The target, a bacterial PPM-type phosphatase domain-containing protein: MKDFKIVWSARSECGPNRKKNEDTIFPAISGSSKPPFKAAVCDGLGGHVNGDVASKIAADTLLEEITDLNQIITEANKNILEYQDKNPSSLGMGTTMTAISIDSDALMKIGHVGDSRCYVLSDRNLIKVTEDQNVPGYQNVLKQALGSNEKLNIQEVDFQLQIGDVVFLCSDGLYNEVGEEYIKKKMQDGISADTFVSEVLLLNPKDNVSAIVINVV

The starting 67-residue minibinder: MDILDKALKIFKEAFPEAREKSKKEKKDKKKSAKIKKTVELDNKTYTLNVIFAGDDDGGDKYILNLE

Modelled complex:
């Protein structure tokens, strides 16, 4: 793939029915760059026990010089566990993490723990590339999260992108409100994360709402 | 039947109790609830935990942990 760039929009909001935004996204602001590129959505868990701290620790590992997503997620988990050791009141904190990298050949790698999601719109078809790690039949029960175990079962996926593809990262506060047909239509229409989150906020969502829209141009 | 299937079956039996305990703990403003069950799977002993990891308003989320 020859001379392409990444143009992304990003937005994360607490929403009207939560006291605190426990989601953290990376990058936190919209922009453009040449590859390589990294992004993540981390949905913090634990309310009373600093889910926002957990999601921030996880997202901050993307600032490190590490390129391997398995290593990034493993390091994030280690950092959260170390925080719990030093701060016993934060026991029970955790976060999901759905992270991607895009290299100079437009190969996207995905590392995923939890129930945040990565979609790709390619050739007008929406593809959910991550698998939700909920217990079957129990949408509110996670099989794992960063901060809950020393070892994680990280989902790793490779996806070859092409110019015109759109990568969409979101937390469950978005996809529980609108569903996949709505997401598909909005991605086909070229919506920004800012506008998409604004539309979801009008639905009085129960949870934090986070989105990153990533265009390969 | 593998370990994950057996653990999931035991989880399903334990989850109603964990949910009721988490409601009670939230009402009393106590720490997050944790339900433990000791299980033998393939001649090894495990602790199955169901951990309340949600916030205080209908955003109840739980983590299944097998250690």
């Amino acid at each position: 793939m020859k001379d392409f760039k990444i143009v992304w929009s990003a937005r994360s909001e607490c929403g009207p029915n939560r006291k605190k935004n426990e989601d953290t996204i990376f990058p936190a602001i919209s922009g453009s760059s040449k590859p390589p590129f990294k992004a993540a959505v981390c949905d913090g868990l634990g309310g009373h026990v600093n889910g926002d701290v957990a999601s921030k620790i996880a997202a901050d590992t993307l600032l490190e010089e590490i390129t391997d997503l398995n290593q990034i997620i493993t390091e994030a988990n280690k950092n959260i566990l170390e925080y719990q050791d030093k701060n016993p009141s934060s026991l029970g904190m955790g976060t999901t993490m759905t992270a991607i990298s895009i290299d100079s050949d437009a190969l996207m790698k995905i590392g995923h723990v939890g129930d945040s999601r990565c979609y790709v719109l390619s050739d007008r078809n929406l593809i959910k590339v991550t698998e939700d790690q909920n217990v079957p039949g129990y949408q509110n029960v996670l099989k794992q999260a960063l901060g809950s175990n020393e070892k994680l079962n990280i989902q790793e996926v490779d996806f070859q992108l092409q110019i015109g593809d759109v990568v969409f990262l979101c937390s469950d506060g978005l996809y529980n409100e609108v569903g996949e047909e709505y997401i598909k239509k909005k991605m086909q229409d070229g919506i920004s994360a800012d506008t998409f989150v604004s539309e979801v906020l009008l639905l009085n969502p129960k949870d934090n709402v986070s989105a990153i829209v990533i265009n390969v141009v | 039947m593998d370990i994950l299937d057996k653990a999931l079956k035991i989880f399903k039996e334990a989850f109603p109790e964990a949910r009721e305990k988490s409601k009670k703990e939230k009402k009393d403003k106590k720490k997050s609830a944790k339900i433990k069950k000791t299980v033998e799977l393939d001649n090894k002993t495990y602790t199955l935990n169901v951990i309340f990891a949600g916030d205080d308003d209908g955003g109840d989320k739980y983590i299944l942990n097998l250690e």

The site consisted mostly of target loops, around R18, G46–H48, L91 and V135–N149. At the start, the binder's third strand paired backbones with target N140 and L142, while its helix rested against target V135, Y138 and V141. All structures and effects on binding were computed, not measured.

## Mutant 1

In silico, K34→I, F52→Y and I63→V greatly improved affinity over the start, making this mutant the incumbent. On the third strand, I63 had met target L45 and A145; the smaller V63 lay against target Q144, A145 and S148, perhaps fitting that loop better. Binder Y52 grazed target H48 and binder I34 made no lasting contact, but the credit could not be divided.

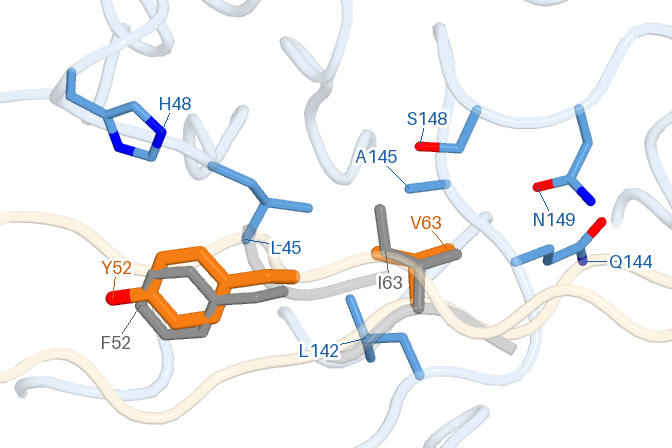
I63→V and F52→Y near target H48, A145 and S148, with old side chains gray, new ones orange and target residues blue. Dashes in these pictures mark polar contacts in a single prediction; the text follows the consensus of the predictions, so the two can differ.

## Mutant 2

With K12→L, D55→Q and V63→Y introduced, the predicted verdict was severe impairment. No reliable pose emerged. Glutamine could not keep the salt bridge from binder D55 to target R18, and tyrosine may have overfilled valine's space.

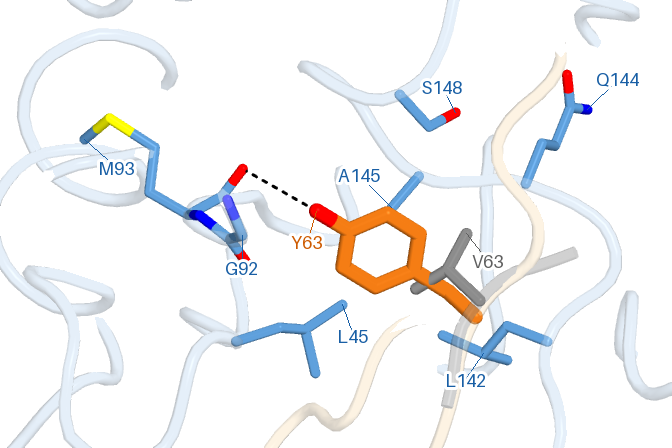
V63→Y near target Q144, A145 and S148.

## Mutant 3

The computed outcome for F11→I, Y62→F and N65→K was a large loss against the incumbent. The binder could not be placed with confidence. Its helix residue F11 had spanned target V135, Y138 and V141, a patch that isoleucine might cover less well.

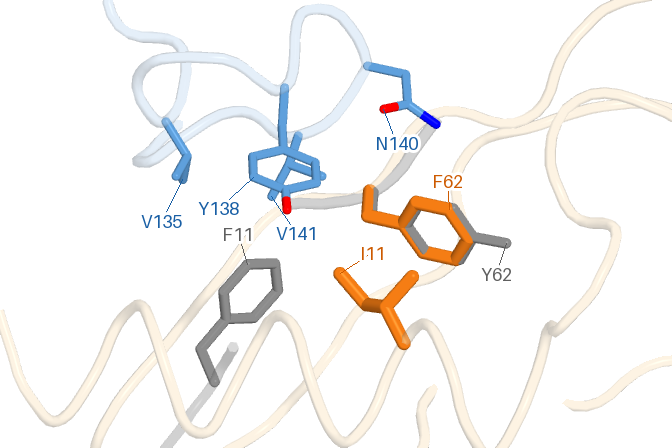
Y62→F and F11→I near target V135, Y138 and V141.

## Mutant 4

Modelled affinity declined sharply with K29→S, K30→D and K61→Q, all in loops. Neutral Q61 traded lysine's salt bridges with target D115 and D172 for a hydrogen bond to the target G46 backbone, and binder position 29 left target H48. The binder shifted, losing helix contacts with target V135.

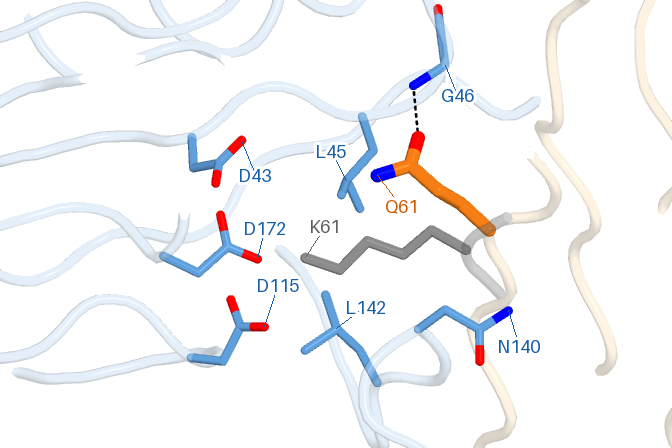
K61→Q near target G46, D115 and D172.

## Mutant 5

For K29→P, L64→V and N65→K, the predicted verdict was impairment. Binder V64 kept the backbone pairing with target L142 but no longer reached target V135, suggesting that leucine's length mattered. Proline gave up the contact with target H48, while K65 replaced V63 against target S148.

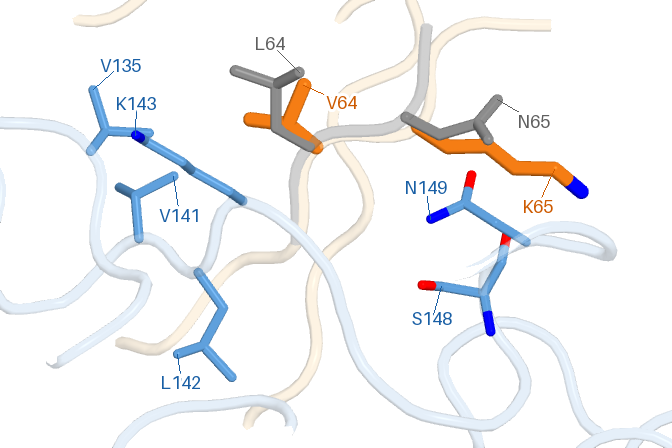
L64→V and N65→K near target V135, K143 and S148.

## Mutant 6

K12→F, R19→K and K30→H brought a large predicted loss. Binder F12 still met target Y138, but its helix neighbours F11 and F15 no longer did, so the added ring may have disturbed their seating. The other two changes removed only faint contacts.

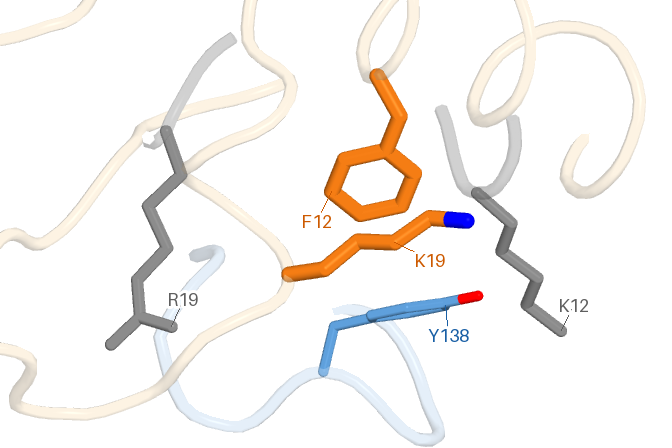
K12→F and R19→K with target Y138, the old binder overlaid on the new pose.

## Mutant 7

In silico, affinity with F11→L, K29→N and V63→A fell far below the incumbent's. The pose was uncertain, though shrinking two nonpolar side chains plausibly left gaps against target V135 and A145.

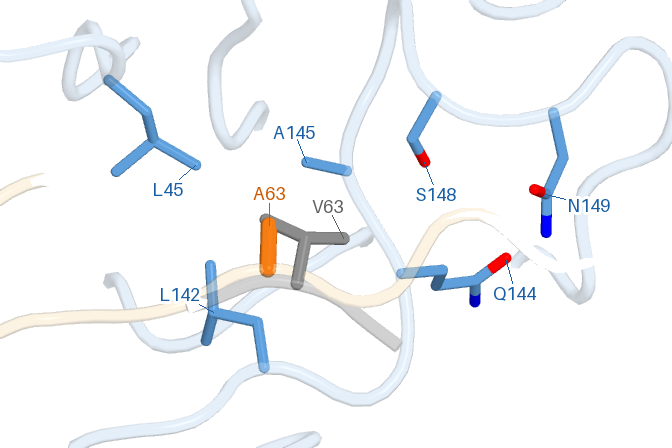
V63→A near target Q144, A145 and S148.

## Mutant 8

With S32→A, Y46→H and G58→D, the predicted verdict was improvement, and this mutant became the incumbent. Where the loop glycine had made no stable contact, D58 formed a salt bridge with target R18. Binder A32 only brushed target L91, and binder H46 stayed out of the interface. The charge pair was the likeliest explanation, though it was never tested alone.

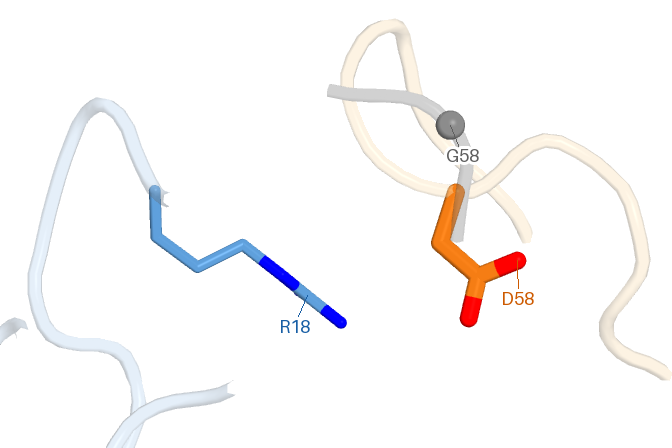
G58→D with target R18.

## Mutant 9

The computed outcome for A53→F, G54→K and N65→A was a heavy loss against the new incumbent, with no trustworthy pose. The small loop residues A53 and G54 had sat beside target G46, where bulk might obstruct backbone bonding. Alanine also lacked the amide that had linked binder N65 to the target S148 backbone.

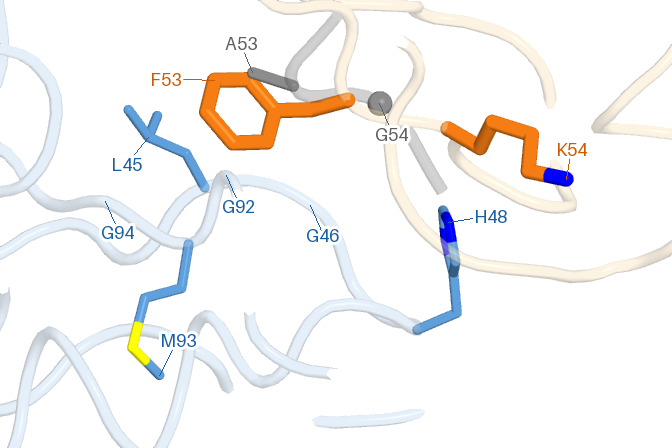
A53→F and G54→K near target G46 and H48.

## Mutant 10

Predicted affinity dropped steeply with D55→T, K61→W and V63→Y. Binder Y63 met target L142 and S148, abandoning target Q144 and A145, while W61 leaned on target N140. T55 took over the backbone bond to target G46 from binder A53. Removing like charges near target E22 and R18 evidently did not compensate.

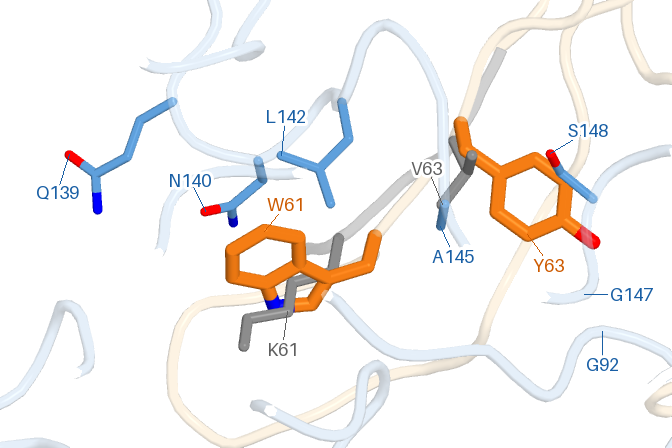
V63→Y and K61→W near target N140, L142 and S148.

## Mutant 11

For F15→M, D57→N and D58→I, the modelled verdict was severe impairment. Binder I58 touched target R18 but could form no salt bridge, and N57 exchanged contacts with target R18 and K19 for a bond to the target N17 backbone. On the helix, M15 lost phenylalanine's hold on target Y138 and V141.

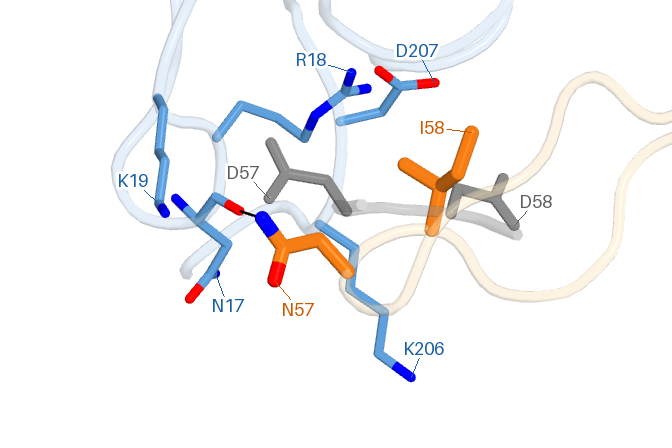
D57→N and D58→I near target N17, R18 and K19.

## Mutant 12

The helix changes L8→V, K12→Y and R19→V gave a large computed loss. Binder V8 and Y12 kept their old partners and gained others, including target K143 and P136 respectively. However, binder F15 left target V141 and D57 left target R18, suggesting that the new contacts displaced more useful ones.

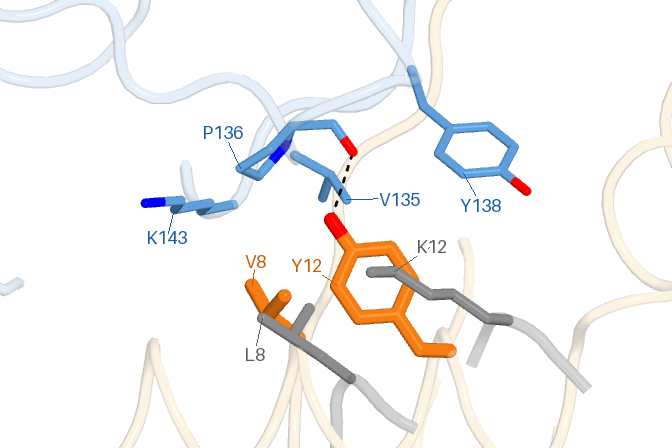
K12→Y and L8→V near target V135, P136, Y138 and K143.

## Mutant 13

In silico, affinity declined greatly with F15→M, D57→E and Y62→W. Binder W62 preserved the strand pairing and E57 gained a salt bridge with target K19, but the pose moved. M15 again failed to engage target Y138 and V141, hinting that the ring mattered there.

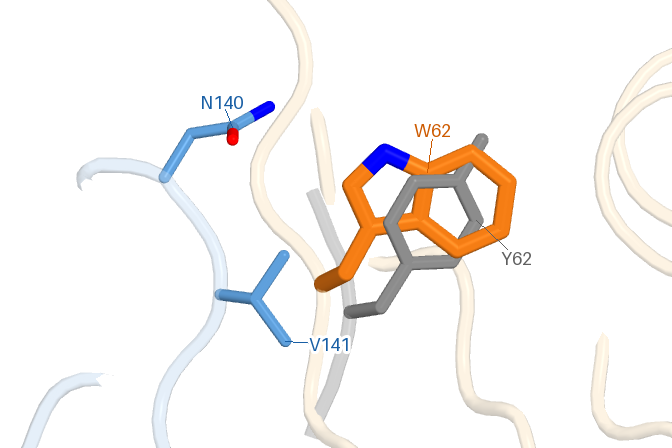
Y62→W near target N140 and V141.

## Mutant 14

With R19→K, K27→R and D58→T, the prediction was strong impairment. Uncharged T58 merely grazed target R18 in place of the salt bridge, and loop residue R27 lost lysine's contact with target H48. The binder repositioned, taking F11 off target Y138 and V141.

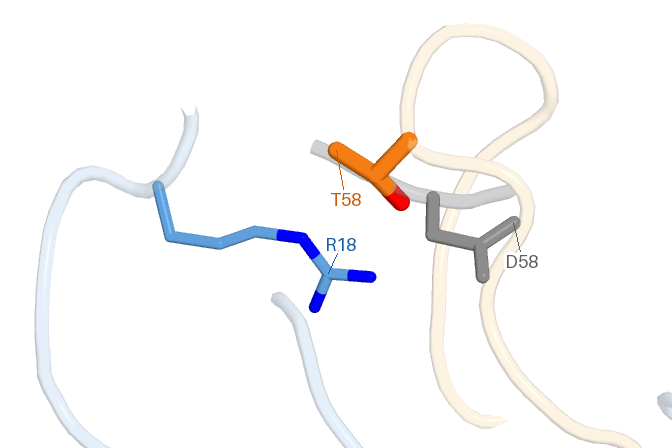
D58→T with target R18.

## Mutant 15

The modelled outcome for R19→S, N65→G and L66→V was a large loss. Glycine removed the hydrogen bond to the target S148 backbone and may have loosened the third strand. Binder positions 19 and 66 remained marginal, but the pose changed and F15 left target Y138 and V141.

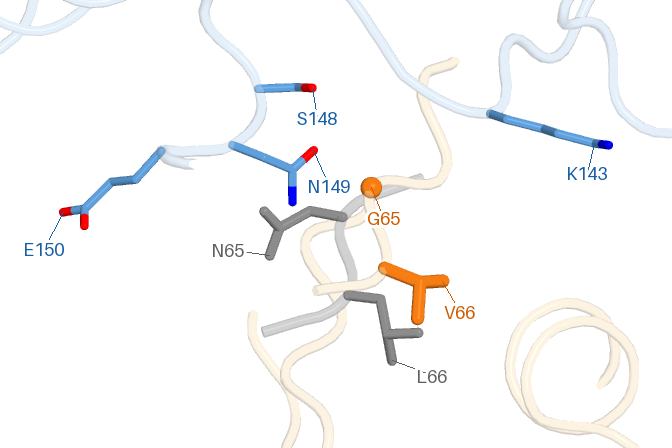
N65→G and L66→V near target K143, S148 and N149.

## Mutant 16

Computed affinity declined relative to the incumbent with K12→R, K30→R and D58→I. Binder R12 added a hydrogen bond to the target P136 backbone, and R30 reached target V49. These gains apparently did not offset losing the salt bridge between binder D58 and target R18.

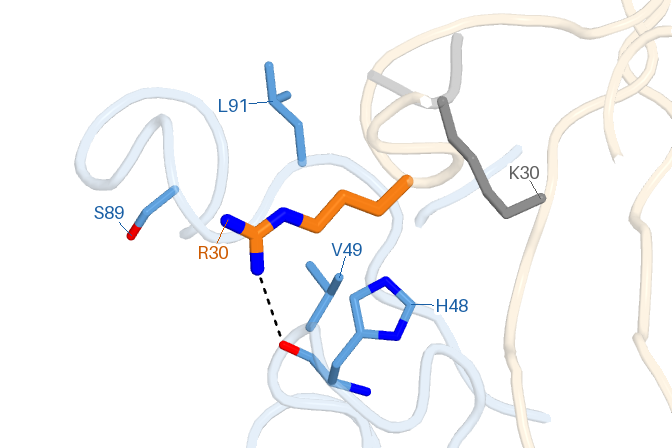
K30→R near target H48, V49 and L91, the old binder overlaid on the new pose.

## The resulting design

Mutant 8 was the overall best, carrying S32→A, K34→I, Y46→H, F52→Y, G58→D and I63→V, and was predicted to bind far better than the start.

Its sequence: MDILDKALKIFKEAFPEAREKSKKEKKDKKKAAIIKKTVELDNKTHTLNVIYAGDDDDGDKYVLNLE

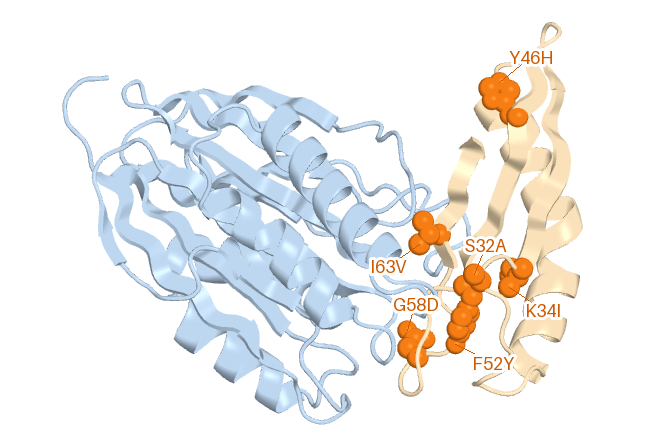
The final complex, with the target pale blue, the binder pale orange and side chains that differ from the start as orange spheres.

Because changes always came in threes, preferences at single positions remained inferences. The predictions favored a binder strand whose Y62 and L64 paired with the backbone of target N140 and L142. Along it, they favored a compact valine at 63, a leucine at 64 long enough to reach target V135, and a hydrogen-bonding asparagine at 65. On the helix, they favored aromatic F11 and F15, alongside L8 and K12, over target V135, Y138 and V141. In the binder's loop, they favored small residues at 53 and 54 beside target G46, and aspartates at 57 and 58 facing the basic target pair R18 and K19.

The predictions went against mutants that put tyrosine or alanine at binder position 63, enlarged 53 and 54, removed the rings at 11 or 15, added a ring at 12, or neutralized D58. Extra contacts elsewhere did not rescue designs that gave up these core ones.